Scientist: The target is a DUF4232 domain-containing protein from Streptomyces.

Target sequence: MSQSLHTRRVTRRGATTAVAAALLALTTAGAAWSATPTTPRTAPHAAARASSRAHTCTVNDLYLSMGRKEGAAGSVYWPIRFTNTSTRSCALRGYPGVSALDSAHRQIGPAATRSGSSYSTVMLAPGRSASAVIRTTNGPIGGPCLRTSTYVRVYPPASYRAVLVPAHWKTCSNTFQVGPVNLQGVL

Starting minibinder: QNGYSFSFENPEVNEIVRGALALGIEKMAEELEKFKEIAEGDPELMAAYQFAKRLLERRIAARRAAQ

Backbone model:
């Protein structure tokens, strides 16, 4: 057994240990810098700091994944997460294009329709994430459910290229909505 | 040190990436292949893997350009 590799793989065990220590200790003063729980104006003055010349996030800048699926009030909500895995900040603004695909990449039902929620430009520094939420009904409340997908095909906002994200999604009641990209994880 | 600015929401993920960046190119590549297996099924760790892999590719390109 490669003990040195396990020692080097301490990221796994060190990650578990470091997670607890780093999260609790906040090694430097990360938590100590939380000095401004300001009611005052807005917390997000940092969000407006950057010049608007940051480029739009492309599929090559992003890692897409599914967040936690949630049910509420007869709906199923599932965030599509966009993480900037590039080395430069980039911007996302508006609605992604989303379709459900089977294992043969055939489209299952219509593409998602836009929720109609308003949106603003989201700036993602390297490592940061935003989400766009998809919604259907929780079961066949207003009509039948379609077959379950293997993927969702996602075009990031303003992108002509898509990413296939593994996802077992089942559109029901002829209802498949997508919200705009946002930092709060809401539709 | 490594000159790259990044901030994942999970501090542990940041430490993992910093640890990888402290290695030489060959060791970093070796450790990233093993980390990929650990990251499977964990989107946050997979995002860290993708970021570190991109940095490795940049390091390889930079070394090639310096030859």
């Amino acid at each position: 057994m490669s003990q040195s590799l396990h020692t080097r793989r301490v990221t796994r065990r060190g990650a578990t240990t470091a997670v607890a220590a780093a999260l609790l200790a906040l090694t430097t003063a990360g938590a100590a810098w939380s000095a401004t729980p300001t009611t005052p104006r807005t917390a997000p003055h940092a969000a407006a700091r950057a010049s608007s010349r940051a480029h739009t996030c492309t599929v090559n800048d992003l890692y897409l994944s599914m967040g936690r699926k949630e049910g509420a009030a007869g709906s199923v909500y599932w965030p599509i997460r966009f993480t900037n895995t590039s080395t430069r900040s980039c911007a996302l603004r508006g609605y992604p294009g989303v379709s459900a695909l089977d294992s043969a990449h055939r489209q299952i039902g219509p593409a998602a329709t836009r929720s109609g929620s308003s949106y603003s430009t989201v700036m993602l520094a390297p490592g940061r994430s935003a989400s766009a939420v998809i919604r259907t009904t929780n079961g066949p409340i207003g009509g039948p459910c379609l077959r379950t997908s293997t993927y969702v095909r996602v075009y990031p906002p303003a992108s002509y290229r898509a990413v296939l994200v593994p996802a077992h999604w089942k559109t029901c009641s002829n209802t498949f909505q997508v919200g705009p990209v946002n930092l709060q994880g809401v539709l | 040190q490594n000159g790259y600015s990044f901030s994942f929401e999970n501090p542990e993920v940041n430490e993992i990436v910093r640890g990888a960046l402290a290695l030489g190119i060959e060791k970093m590549a070796e450790e990233l292949e093993k980390f990929k297996e650990i990251a499977e099924g964990d989107p946050e760790l997979m995002a860290a893997y993708q970021f570190a892999k991109r940095l490795l590719e940049r390091r390889i390109a930079a070394r090639r350009a310096a030859q």

Colleague: Every structure and outcome here is a computed prediction, not a measurement.

Scientist: What does I38V, in the binder's second helix, do?

Colleague: It ranks about level with the start, which remains the working design. Ile38 only grazes target Arg12. In a shifted pose, the smaller valine rests against target Ala15 and Val19, and binder Ile16 meets target Ala20, but these hydrophobic contacts bring no net gain.

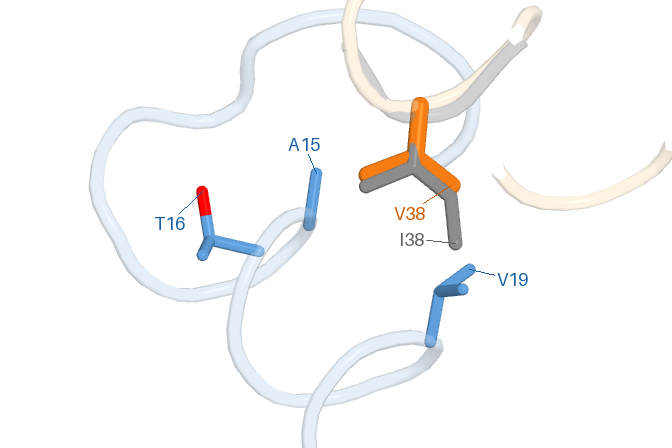
I38V with the old binder overlaid on the new pose, showing the old side chain in gray, the new in orange, and target Ala15, Thr16 and Val19 in blue. In every panel, a dashed line is a polar contact in that particular model; the discussion ignores those that don't recur across predictions.

Scientist: And R58L, in the third helix?

Colleague: That scores far below the working design. Arg58 lies against target Thr87 and hydrogen-bonds to it, whereas the variant cannot be placed reliably. Leucine's side chain cannot form that bond, which may be why.

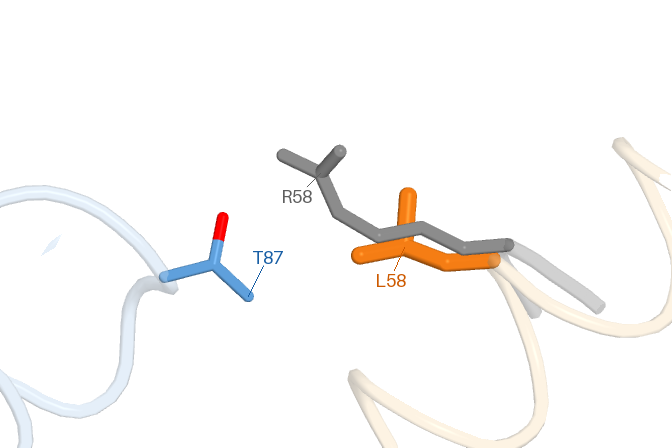
R58L overlaid on the earlier pose, beside target Thr87.

Scientist: What about S5G, in the binder's opening loop?

Colleague: It is computed to be strongly unfavorable. Ser5 just brushes target Pro126, while with glycine the binder docks differently, making a backbone hydrogen bond from Gly5 to target Leu164. Glycine's flexibility may unsettle the loop's original fit.

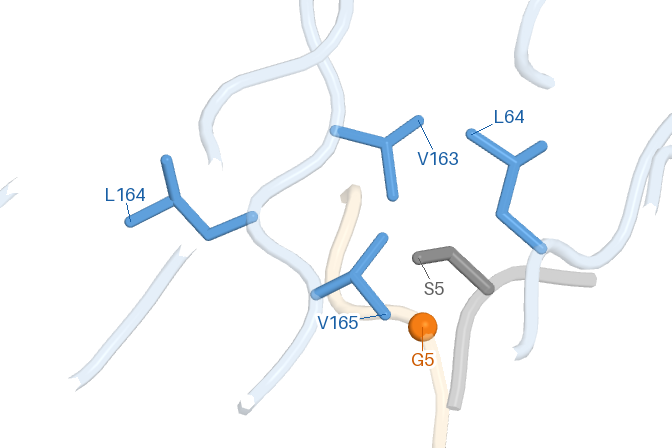
S5G with the old binder overlaid on the new pose, near target Leu64, Val163, Leu164 and Val165.

Scientist: How does K34E fare in the second helix?

Colleague: It ranks far lower. Lys34 has no lasting partner on the target, yet reversing its charge leaves the binder without a dependable pose. The contacts do not explain this.

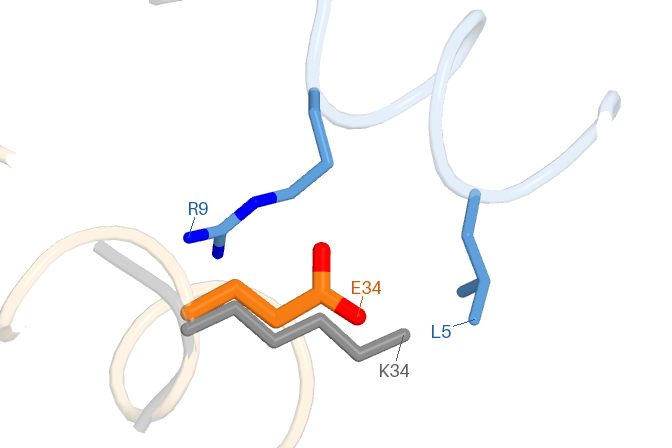
K34E overlaid on the earlier pose, with target Leu5 and Arg9.

Scientist: What happens with Q50H, in the third helix?

Colleague: It is predicted to bind much more tightly and becomes the working design. Histidine lies against target Tyr63 and Thr85, as glutamine does, though the pose shifts. With the partners unchanged, a plausible reason is that its flat, rigid ring fits the tyrosine better than a flexible amide side chain.

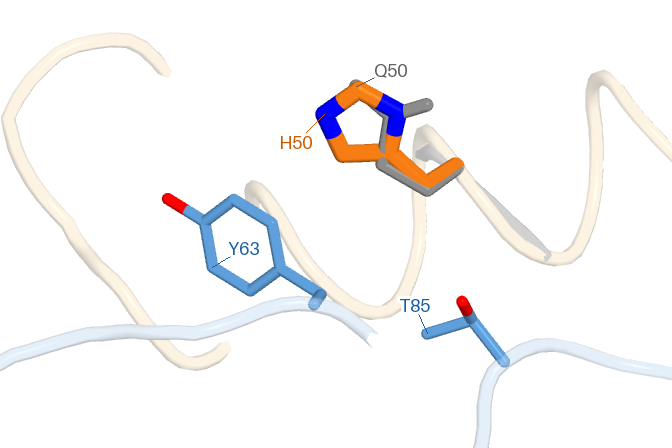
Q50H with the old binder overlaid on the new pose, beside target Tyr63 and Thr85.

Scientist: With His50 in place, what does R54Y do one turn along?

Colleague: It scores far below the working design. Arg54 hydrogen-bonds to the backbone of target Asn60 and Thr85 and leans on Ser86. With tyrosine, no reliable placement emerges. Its single hydroxyl on a stiff ring probably cannot replace arginine's several donors on a flexible arm.

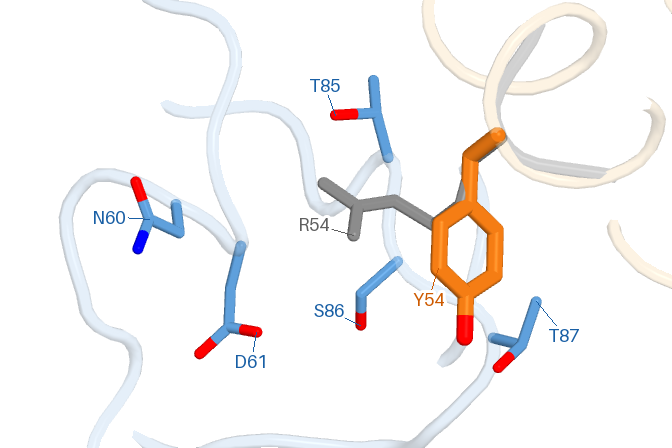
R54Y overlaid on the earlier pose, with target Asn60, Thr85 and Ser86.

Scientist: And P43N, near the start of that helix?

Colleague: This step is computed to be unfavorable. Asparagine keeps proline's contact with target Ser65 and adds a hydrogen bond to the backbone of target Met66. However, the pose moves and binder Glu9 loses its salt bridge to target Arg128. Proline's rigidity may be worth more than the added bond.

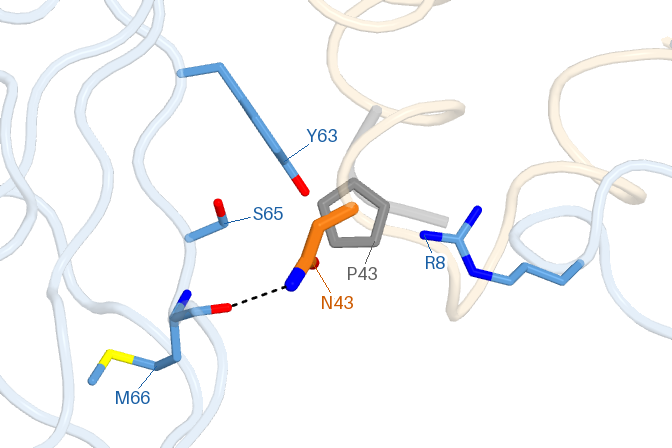
P43N near target Tyr63, Ser65 and Met66.

Scientist: What comes of F35Y, in the second helix?

Colleague: The variant is predicted to bind more weakly. Phe35 sits against target Val19, but tyrosine holds no steady contact in the shifted pose. The added hydroxyl probably suits this hydrophobic target helix poorly.

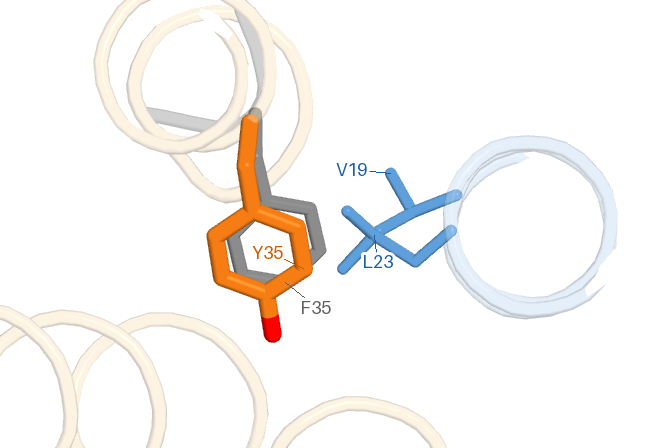
F35Y with target Val19 and Leu23.

Scientist: How about E44L, early in the third helix?

Colleague: It ranks lower. Neither side chain touches the target consistently, but the pose shifts, separating binder Glu9 from target Arg128 and binder Glu31 from target Leu23. The effect seems indirect.

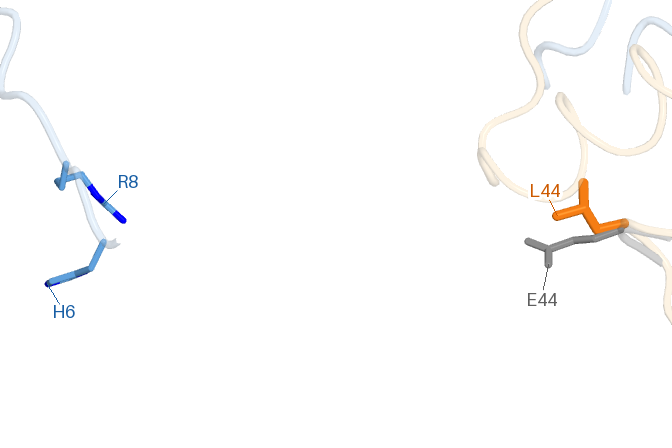
E44L with target His6 and Arg8.

Scientist: What does R58E do, farther along that helix?

Colleague: It is computed to be favorable and joins Q50H in the working design. By this step Arg58 only skims target Thr87, whereas glutamate presses against it and forms a hydrogen bond. Taken with the leucine result, this suggests that the position needs a hydrogen-bonding side chain, not necessarily a positive one.

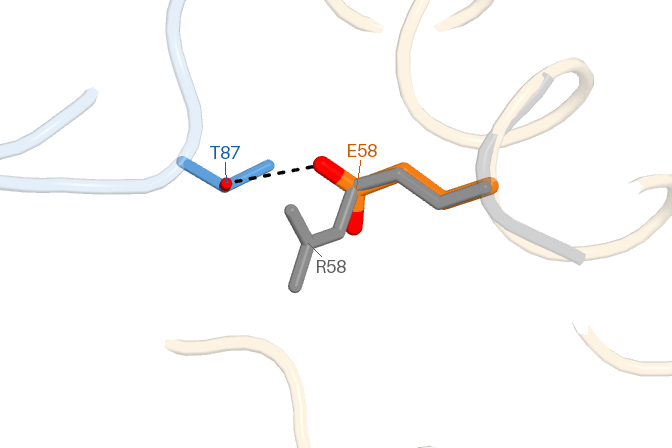
R58E beside target Thr87.

Scientist: And F35Q, back in the second helix?

Colleague: That scores below the working design. Phe35 now covers target Val19 and Leu23, and glutamine holds neither. As the pose shifts, binder Ala47 and Leu55 gain contact with target Thr83 and Thr87, but binder Glu15, Ile16 and Glu31 let go of target Leu24, Ala20 and Leu23. As with tyrosine, added polarity appears to loosen the hold on that helix.

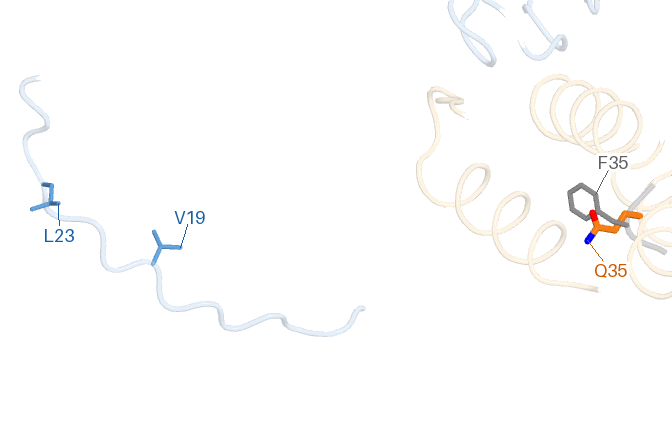
F35Q with target Val19 and Leu23.

Scientist: What is the effect of Y49W, in the third helix?

Colleague: The ranking is essentially unchanged, so Tyr49 stays. Neither ring has a steady target partner. Elsewhere, binder Ala47 and Arg54 settle against target Thr83 and Thr85, while binder Glu31 leaves target Leu23.

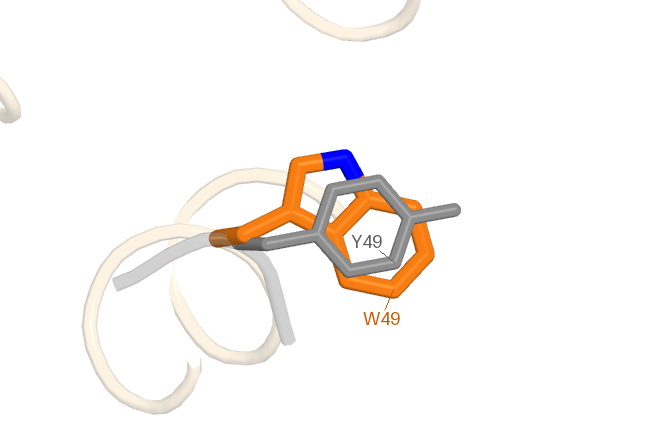
Y49W, with no target residue near enough to draw.

Scientist: How does E44N fare in the same helix?

Colleague: It is predicted to bind more weakly. Glu44 has no regular contact, asparagine merely grazes target Arg81, and binder Phe8 gains contact with target Thr83, none of which explains the drop. Both edits at position 44 remove a negative charge, so longer-range attraction to target arginines might matter.

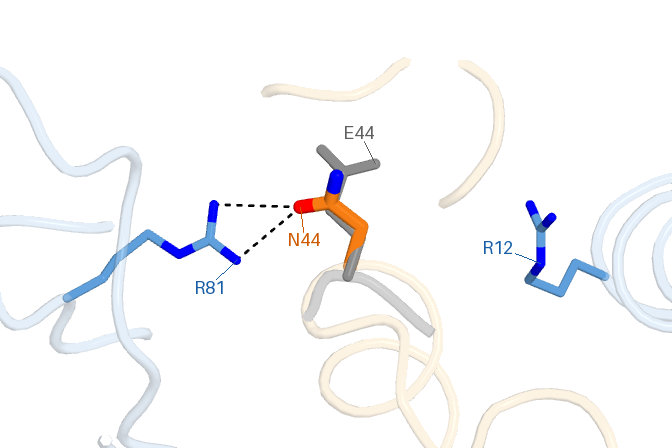
E44N with target Arg12 and Arg81.

Scientist: What about L55V, also in the third helix?

Colleague: It scores above the working design and is carried forward. Leucine and valine both make only glancing contact with target Thr87. Binder Glu9, Leu45 and Ala47 actually lose their respective contacts with target Arg128, Thr16 and Tyr63, so the interface offers no clear reason for the gain.

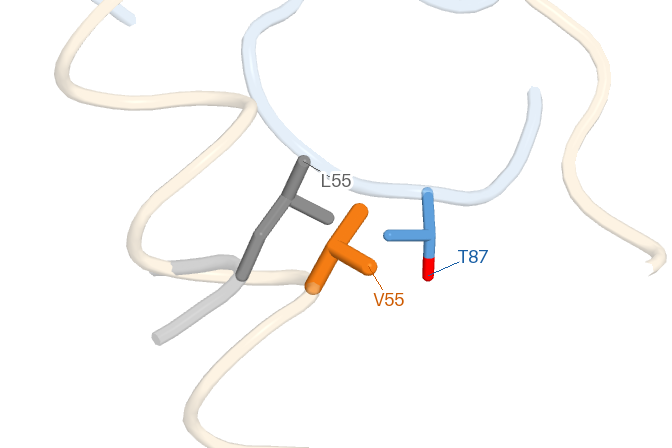
L55V beside target Thr87.

Scientist: And G19H, in the first helix?

Colleague: It is computed to be about neutral and is not kept. Gly19 lightly touches target Leu23 and Thr27. Histidine makes fuller contact with that leucine, but the pose shifts and binder Phe51 leaves target Pro126, perhaps cancelling any benefit.

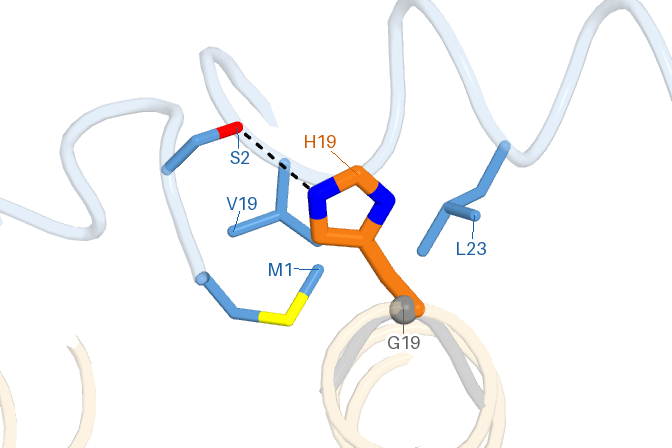
G19H with the old binder overlaid on the new pose, near target Val19 and Leu23.

Scientist: Where does that leave the design?

Colleague: The best overall carries Q50H, L55V and R58E. It ranks far higher than the start, and its interface is predicted with confidence.

Final sequence: QNGYSFSFENPEVNEIVRGALALGIEKMAEELEKFKEIAEGDPELMAAYHFAKRVLEERIAARRAAQ

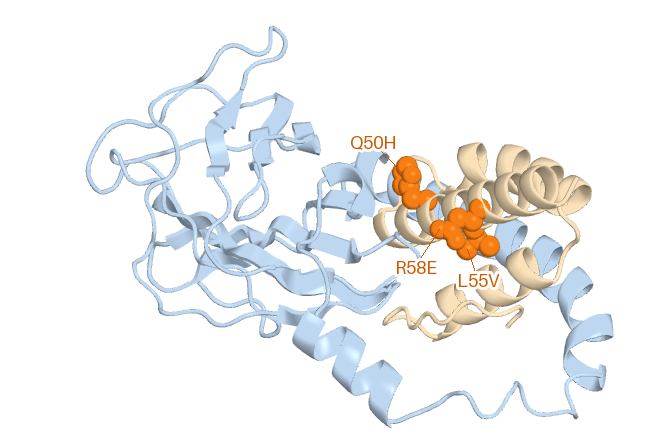
The final complex, with the target pale blue, the binder pale orange, and the Q50H, L55V and R58E side chains as orange spheres.

Scientist: So what does this target want from a binder?

Colleague: The predictions favor a third helix with His50's ring against target Tyr63 and Thr85, and Phe51 over target Thr85 to Thr87 and Pro126. They favor arginine at binder position 54 to reach the target backbone, glutamate at 58 to hydrogen-bond with target Thr87, proline at 43, and valine over leucine at 55.

Hydrophobic side chains at binder positions 16, 35 and 38 cover the target helix from Ala15 to Leu23. The binder's opening loop adds aromatic contacts from Tyr4, Phe6 and Phe8, a backbone hydrogen bond from Ser7 to target Pro126, and a salt bridge from Glu9 to target Arg81, though no edit tests those residues, Ile16 or Phe51.

In the binder, the predictions disfavor glycine at 5, added polarity at 35, tyrosine at 54 and leucine at 58. They also argue against reversing the charge of Lys34 or removing that of Glu44, even though neither holds a steady contact with the target.